Reshaping a nanobody against an ABM domain-containing protein

The starting design is a 119-residue nanobody that sits on a largely helical face of its target, an ABM domain-containing protein. All structures and binding effects described here come from computation, not laboratory measurement.

Target: MDVSVYTLGIWLVKPGHEDDFVKAWKDMADRTHKDYPGGRGLLMRDRDVPNRFISTGPWASLEQVEQWRASAAFTEGLASVRDIIEHFEPHTLDEAATIG

Starting nanobody: QVQLVESGGGLVQAGGSLRLSCTASGRTFSIYAIAWFRQAPGKEREFLATVIWSNGRAYYMDSVKGRFTISRDKGKNTVYLQMDSLKPEDTAVYYCTAIDDSSGWKQYWGQGTQVTVSS

Backbone model:
């Protein structure tokens, strides 16, 4: 898959709900992969702010990101975690520079 | 901060057509997309179609592709769902939703409109 754009999500999880959030994120990511099998999702936990997580994934096109962010996989997935998160900040990003 | 009102539901014979409308009011300037869902009695809510507000691009579930058409009229803050070749299994309450990108992707729901397809 040629990568054209990236998504990034910044998640602030209610303290004590981090394990539930990881599980719910994985369920949402599994639904996304089923509908968009070329992409990979990664969820990272902030070592300095233990209830903050960053998700990221590469995408073949802006149109795929548009469709995904309006899809049942994304909207229902987000609804499933709304009660255990304090904040969600989504970004759609172009590569500005690379090394290697 | 976004209110949605569905209209256009009703009783229709199998094979017939129906056009639903979803009108948004309130803080509509940051709507990312408006989507249609439906829920039949005893079933989970089912996503059907969505239209991206800025460019009018539409996406459909395979189950309704070719029969349903979603479109938007930005001037009227309205999204339409044209439903053709209706089947009894399309009987459900139809809901529109709006996704607001300025509030962390918060999703607003309408009240629903009943569609009944008679055999």
């Amino acid at each position: 898959m040629d990568v054209s754009v990236y998504t990034l999500g910044i998640w602030l999880v209610k303290p004590g709900h981090e394990d539930d959030f990881v599980k719910a994120w994985k369920d949402m990511a599994d639904r996304t992969h089923k509908d968009y099998p070329g992409g990979r999702g990664l969820l990272m936990r902030d070592r300095d702010v233990p209830n903050r997580f960053i998700s990221t994934g590469p995408w073949a096109s802006l149109e795929q990101v548009e469709q995904w962010r309006a899809s049942a996989a994304f909207t229902e997935g987000l609804a499933s975690v709304r009660d255990i998160i304090e904040h969600f900040e989504p970004h759609t990003l172009d590569e500005a520079a690379t090394i290697g | 901060q976004v209110q949605l009102v569905e209209s256009g539901g009703g009783l229709v014979q199998a094979g017939g057509s129906l056009r639903l409308s979803c009108t948004a009011s309130g803080r509509t300037f940051s709507i990312y997309a408006i989507a249609w869902f439906r829920q039949a009695p005893g079933k989970e809510r089912e996503f059907l179609a969505t239209v991206i507000w800025s460019n009018g691009r539409a996406y459909y579930m395979d189950s309704v592709k070719g029969r349903f058409t979603i479109s938007r009229d930005k001037g009227k803050n309205t999204v339409y769902l044209q439903m053709d070749s209706l089947k009894p299994e399309d009987t459900a309450v139809y809901y529109c939703t709006a996704i607001d990108d300025s509030s962390g992707w918060k999703q607003y729901w309408g009240q629903g409109t009943q569609v009944t397809v008679s055999s």

Residues are numbered sequentially along each chain, without an antibody numbering scheme. The binder's CDR2 loop meets a polar patch formed by target Glu63, Glu66 and Gln67, with Tyr32 of CDR1 alongside. From CDR3, Ile99 rests on target Ala70 and Thr75, while Trp105 lies against target Arg69, Phe74, Leu78 and Pro90. Each trial modifies the baseline, the best design so far.

Trial 1. Do leucine in place of Ile52, glycine in place of Tyr59 and tyrosine in place of Gly104 weaken or strengthen the binder's grip? Ile52 touches target Glu66, Tyr59 meets target Gln67 and the Glu63 backbone, and Gly104's backbone hydrogen-bonds to target Arg82.

Prediction: They weaken it greatly. No reliable bound arrangement emerges. Losing the Tyr59 ring or crowding position 104 could be responsible, but the replacements cannot be judged separately.

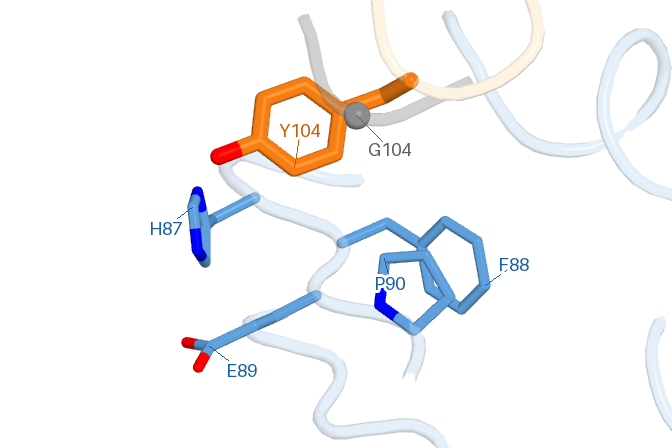
Tyrosine in place of Gly104 near target His87, Phe88, Glu89 and Pro90, with the old residue gray, the new orange and the target blue. The close-ups each come from a single predicted structure, whose polar contacts are dashed; the text follows the consensus of the predictions, so the two can differ.

Trial 2. Might tyrosine in place of Ile99, which rests on target Ala70 and Thr75, make binding poorer?

Prediction: Yes, much poorer binding is expected. The binder's placement becomes uncertain, perhaps because a large ring fits badly so close to the helix.

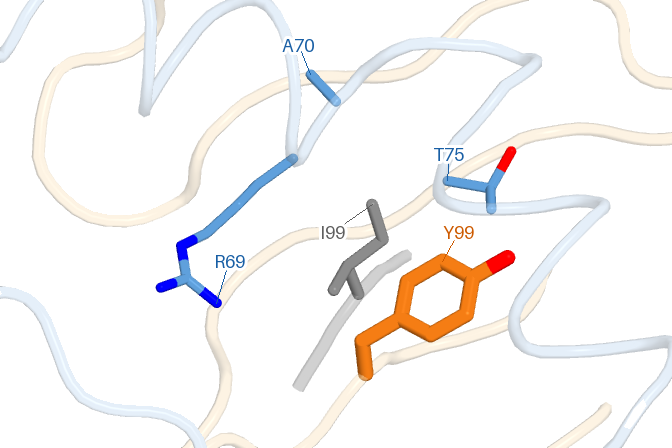
Tyrosine in place of Ile99, beside target Arg69, Ala70 and Thr75.

Trial 3. If only improved binders are worth making, does one with valine in place of Thr50, phenylalanine in place of Tyr59 and valine in place of Ile99 qualify? Thr50 and Ile99 touch target Ala70, and Tyr59 hydrogen-bonds to the target's Glu63 backbone.

Prediction: It doesn't; binding goes down. The new contacts are unclear. Each replacement is conservative, but small losses in polarity and packing may add up.

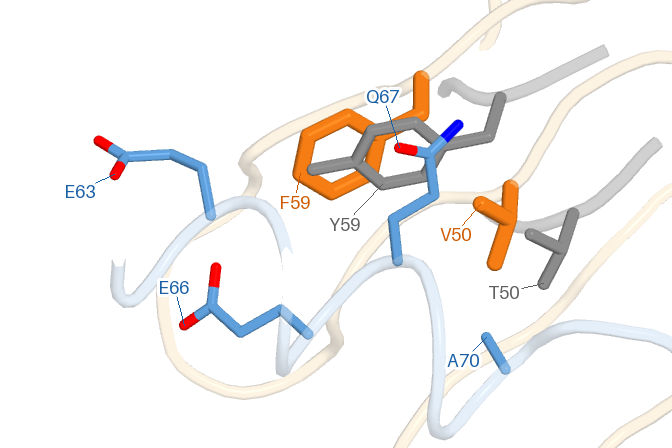
Phenylalanine in place of Tyr59 and valine in place of Thr50, with target Glu63, Glu66, Gln67 and Ala70.

Trial 4. Is the grip looser or tighter with asparagine in place of Thr50, leucine in place of Asn55 and lysine in place of Tyr59? The originals respectively touch target Ala70, hydrogen-bond to target Glu66 and lean on target Gln67.

Prediction: Looser. The modelled complex is unreliable. Leucine's side chain cannot hydrogen-bond and lysine lacks a flat ring, though no single replacement can be blamed.

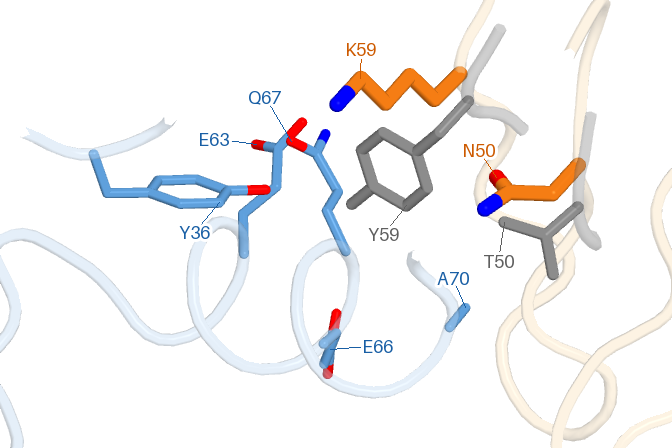
Lysine in place of Tyr59 and asparagine in place of Thr50, near target Glu63, Glu66, Gln67 and Ala70.

Trial 5. Should binding suffer with leucine in place of Arg57, which forms salt bridges with target Glu63 and Glu66?

Prediction: Yes, it should be poorer. The binder finds no convincing position, probably because neutral leucine cannot pair with this acidic patch.

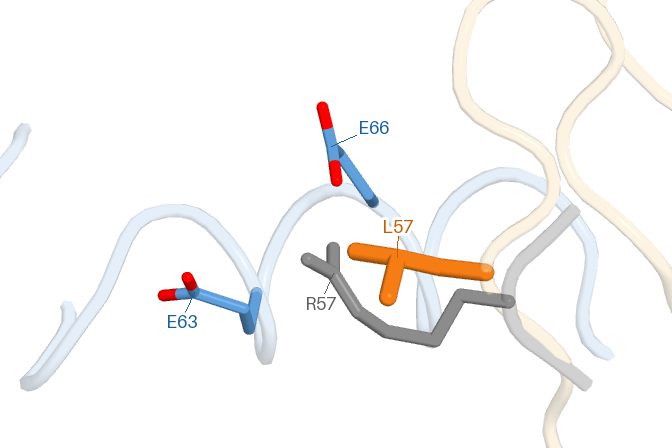
Leucine in place of Arg57, beside target Glu63 and Glu66.

Trial 6. Does serine in place of Gly104, whose backbone hydrogen-bonds to target Arg82, qualify as an improvement?

Prediction: It doesn't; binding is about flat. Serine keeps that bond and adds no packing, suggesting that glycine itself is not required. The starting design remains the baseline.

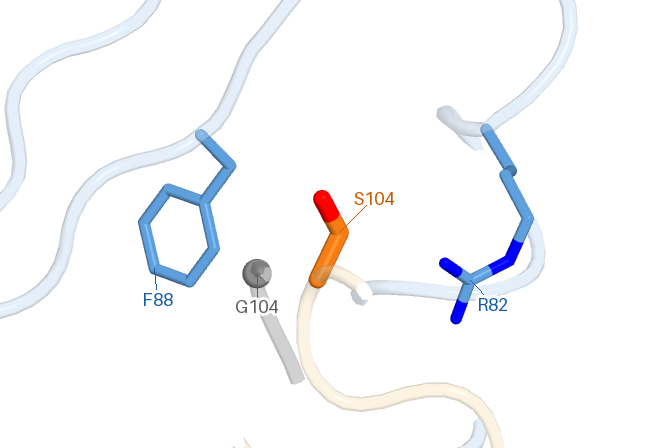
Serine in place of Gly104, near target Arg82 and Phe88.

Trial 7. Does arginine in place of Ile52, which lies against target Glu66, weaken or strengthen the hold?

Prediction: It weakens it sharply. Despite the opposite charges, no dependable complex forms. This spot may need compact packing that long, charged arginine cannot supply.

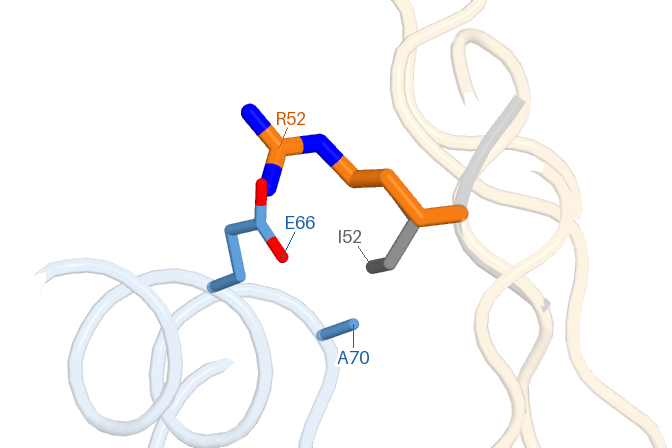
Arginine in place of Ile52, overlaid on the earlier pose with target Glu66 and Ala70.

Trial 8. Might phenylalanine in place of Tyr32 and arginine in place of Tyr59 reduce binding? These tyrosines hydrogen-bond to the target backbone at Glu66 and Glu63, respectively.

Prediction: Yes, a large drop is expected. The interface is left in doubt. The missing hydroxyl at binder position 32, the missing ring at 59, or both could matter.

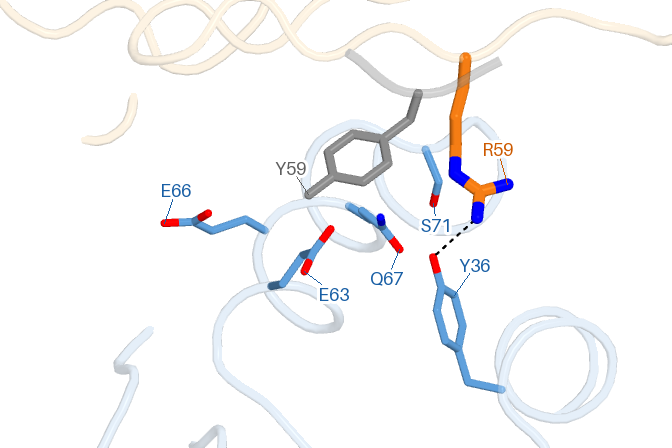
Arginine in place of Tyr59, among target Tyr36, Glu63, Glu66, Gln67 and Ser71.

Trial 9. On a budget reserved for better binders, do alanine in place of Arg57 and phenylalanine in place of Trp105 make the cut? Arg57 pairs with the target glutamates, while Trp105 covers the patch around target Phe74 and hydrogen-bonds to the target's Arg69 backbone.

Prediction: They don't; binding falls steeply. No trustworthy pose remains, plausibly because a charge, some ring surface and the indole's hydrogen-bond donor disappear together.

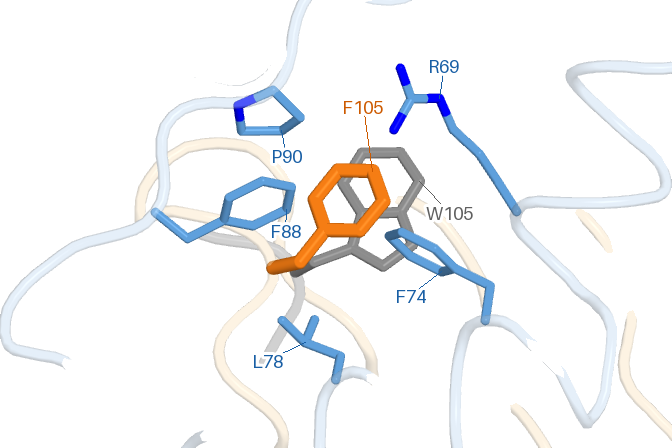
Phenylalanine in place of Trp105, with target Arg69, Phe74, Leu78, Phe88 and Pro90.

Trial 10. Do asparagine in place of Thr50 and leucine in place of Gly104 loosen or tighten the grip? Thr50 touches target Ala70, and Gly104 has its backbone bond to target Arg82.

Prediction: They tighten it, and both enter the baseline. Asn50 hydrogen-bonds to target Gln67. Leu104 keeps the backbone bond and settles against target Arg82, Ile85 and Phe88, while binder Tyr59 loses its bond to target Glu63. The gain could come from the amide pairing, the added nonpolar packing or both.

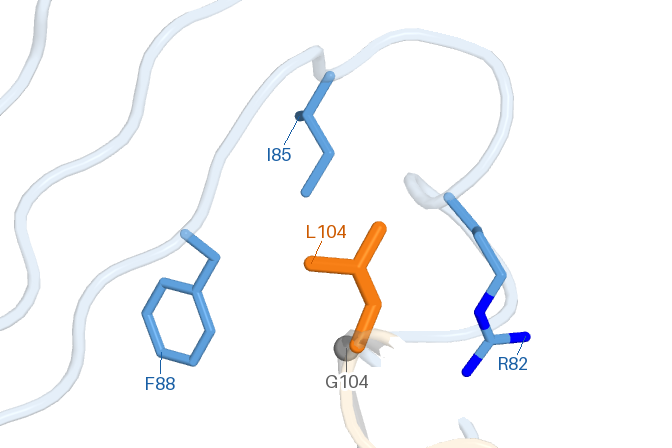
Leucine in place of Gly104 near target Arg82, Ile85 and Phe88, with the old binder overlaid on the new pose.

Trial 11. Would glutamate in place of Asp101, which has no lasting contact with the target, make binding poorer?

Prediction: No, it should bind better, and the replacement is carried forward. Glu101 makes no steady contact either, but the backbone of binder Ser103 gains a hydrogen bond to target Arg82. The benefit may be indirect, through the shape of CDR3.

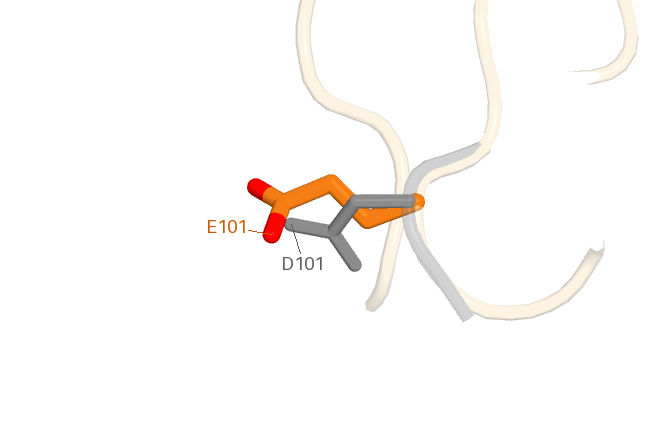
Glutamate in place of Asp101, with no target residue close enough to show.

Trial 12. Do arginine in place of Ile52 and valine in place of Trp105 count as an upgrade? Ile52 meets target Glu66, and Trp105 now touches target Arg69, Phe74, Leu78, Phe88 and Pro90.

Prediction: They don't; binding drops a long way. The binder cannot be placed with confidence. Valine is probably too small for the patch, but this arginine is damaging alone in trial 7, so valine's share is unknown.

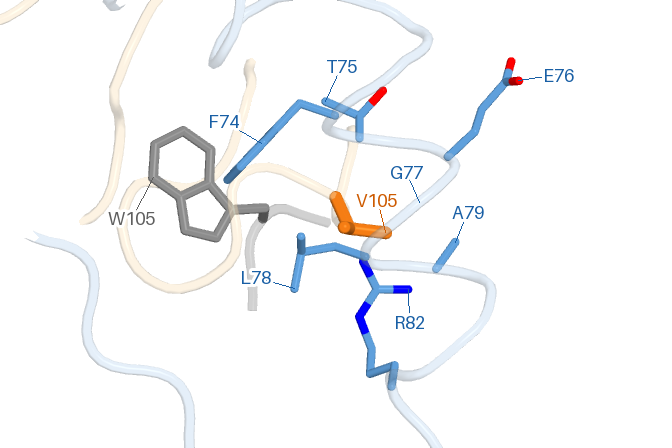
Valine in place of Trp105, overlaid on the earlier pose near target Phe74, Thr75, Leu78 and Arg82.

Trial 13. Which way does the grip move with glutamine in place of Tyr32 and tyrosine in place of Asn55? Both originals hydrogen-bond to target Glu66, and Tyr32 also rests on target Arg69 and Ala70.

Prediction: It becomes much weaker. The contacts cannot be read reliably, but either replacement could upset the hydrogen-bond geometry around target Glu66.

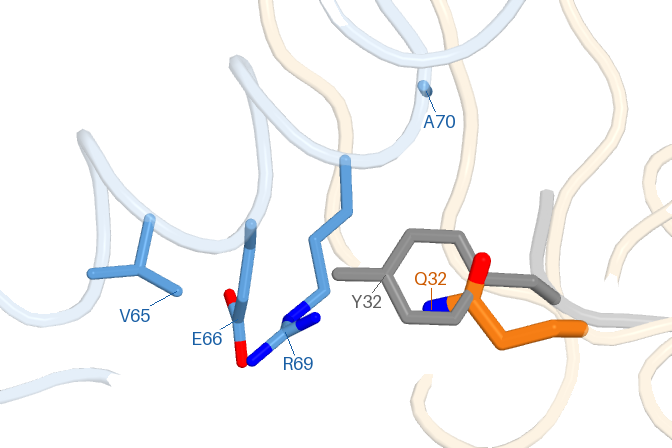
Glutamine in place of Tyr32, with target Val65, Glu66, Arg69 and Ala70.

Trial 14. Might binding be poorer with methionine in place of Ile34, glutamine in place of Lys106 and leucine in place of Gln107? Ile34 has no steady target contact, Lys106 grazes target Arg82, and Gln107 just brushes target Thr75.

Prediction: No, binding should improve, and all three join the baseline. Gln106 still grazes target Arg82, while Met34 and Leu107 make no lasting contact. Binder Arg57 gains packing against target Glu63, and binder Trp105 loses touch with target Phe88. Removing a positive charge near target Arg82 might help, but the contacts do not clearly explain the gain.

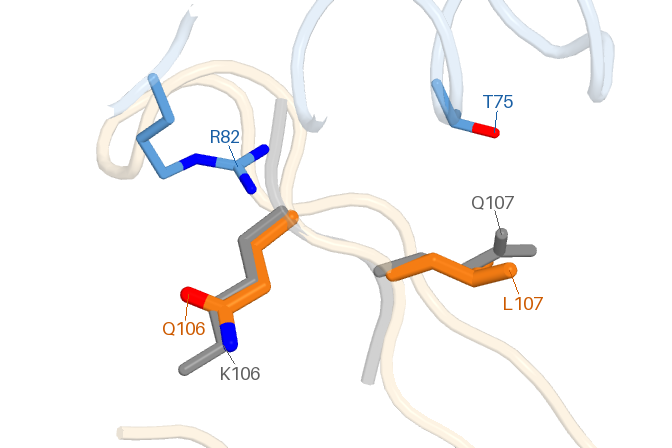
Glutamine in place of Lys106 and leucine in place of Gln107, near target Thr75 and Arg82.

Trial 15. If only a predicted gain in binding justifies the expense, do valine in place of Ala33, aspartate in place of Ile52 and asparagine in place of Tyr59 qualify? Ala33 skims target Ala70, while Ile52 and Tyr59 lie against target Glu66 and Gln67, respectively.

Prediction: They don't; binding is expected to be far lower. No clear docking emerges. Repulsion between aspartate and target Glu66 is one plausible cause, alongside lost packing.

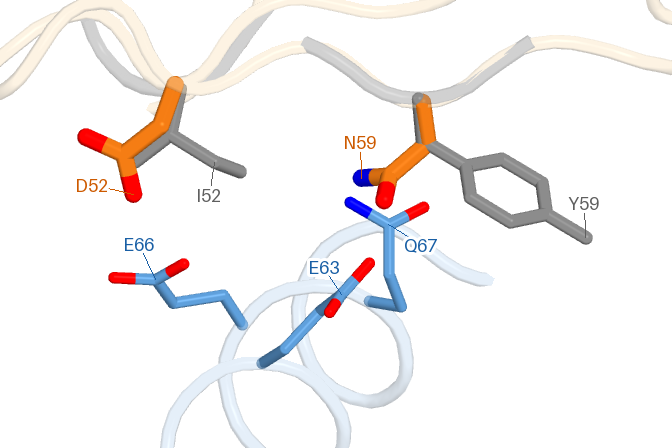
Asparagine in place of Tyr59 and aspartate in place of Ile52, overlaid on the earlier pose with target Glu63, Glu66 and Gln67.

Trial 16. Does methionine in place of Leu104, now resting on target Arg82 and Ile85, weaken or strengthen the grip?

Prediction: Neither; it is essentially unchanged, so leucine stays. Methionine loses the packing against target Arg82 but keeps the backbone bond to it and the contact with target Ile85, which apparently suffices.

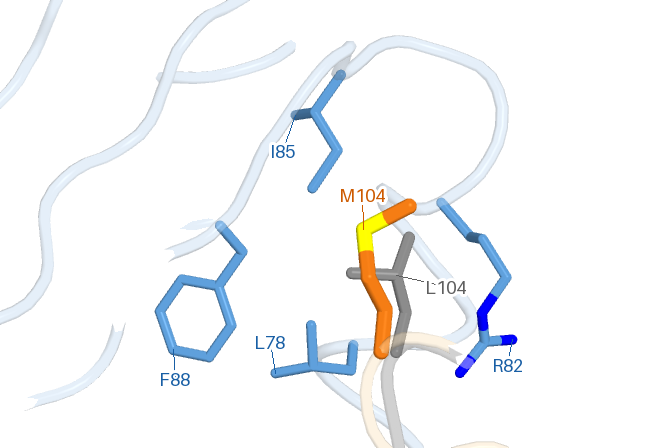
Methionine in place of Leu104, with target Leu78, Arg82, Ile85 and Phe88.

The best design overall comes from trial 14 and is predicted to bind far better than the start. It carries Met34, Asn50, Glu101, Leu104, Gln106 and Leu107.

Final nanobody: QVQLVESGGGLVQAGGSLRLSCTASGRTFSIYAMAWFRQAPGKEREFLANVIWSNGRAYYMDSVKGRFTISRDKGKNTVYLQMDSLKPEDTAVYYCTAIDESSLWQLYWGQGTQVTVSS

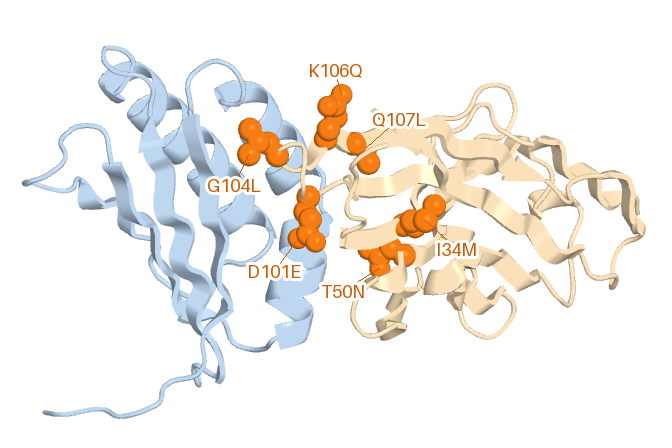
The final complex, with the target pale blue, the binder pale orange and side chains that differ from the start as orange spheres.

The predictions favor a binder that serves both the polar and the nonpolar parts of this site. On the polar side, binder Arg57 supplies a positive charge for target Glu66, while binder Tyr32, Asn55 and Asn50 provide hydrogen bonds to target Glu66 and Gln67. Binder Ile52 and Ile99 add compact, branched packing, and Tyr59 an aromatic face. On the nonpolar side, the best designs keep Trp105's broad ring against target Phe74, Leu78 and Pro90, with leucine or methionine at binder position 104 reaching target Ile85 and holding the backbone bond to target Arg82.

The predictions most directly disfavor arginine at binder position 52, leucine at 57 and tyrosine at 99. Replacing binder Tyr32, Asn55, Tyr59 or Trp105 also looks risky, though that evidence comes only from combined replacements. The computed gains come from keeping these residues and adjusting the positions around them, including some with no steady target contact.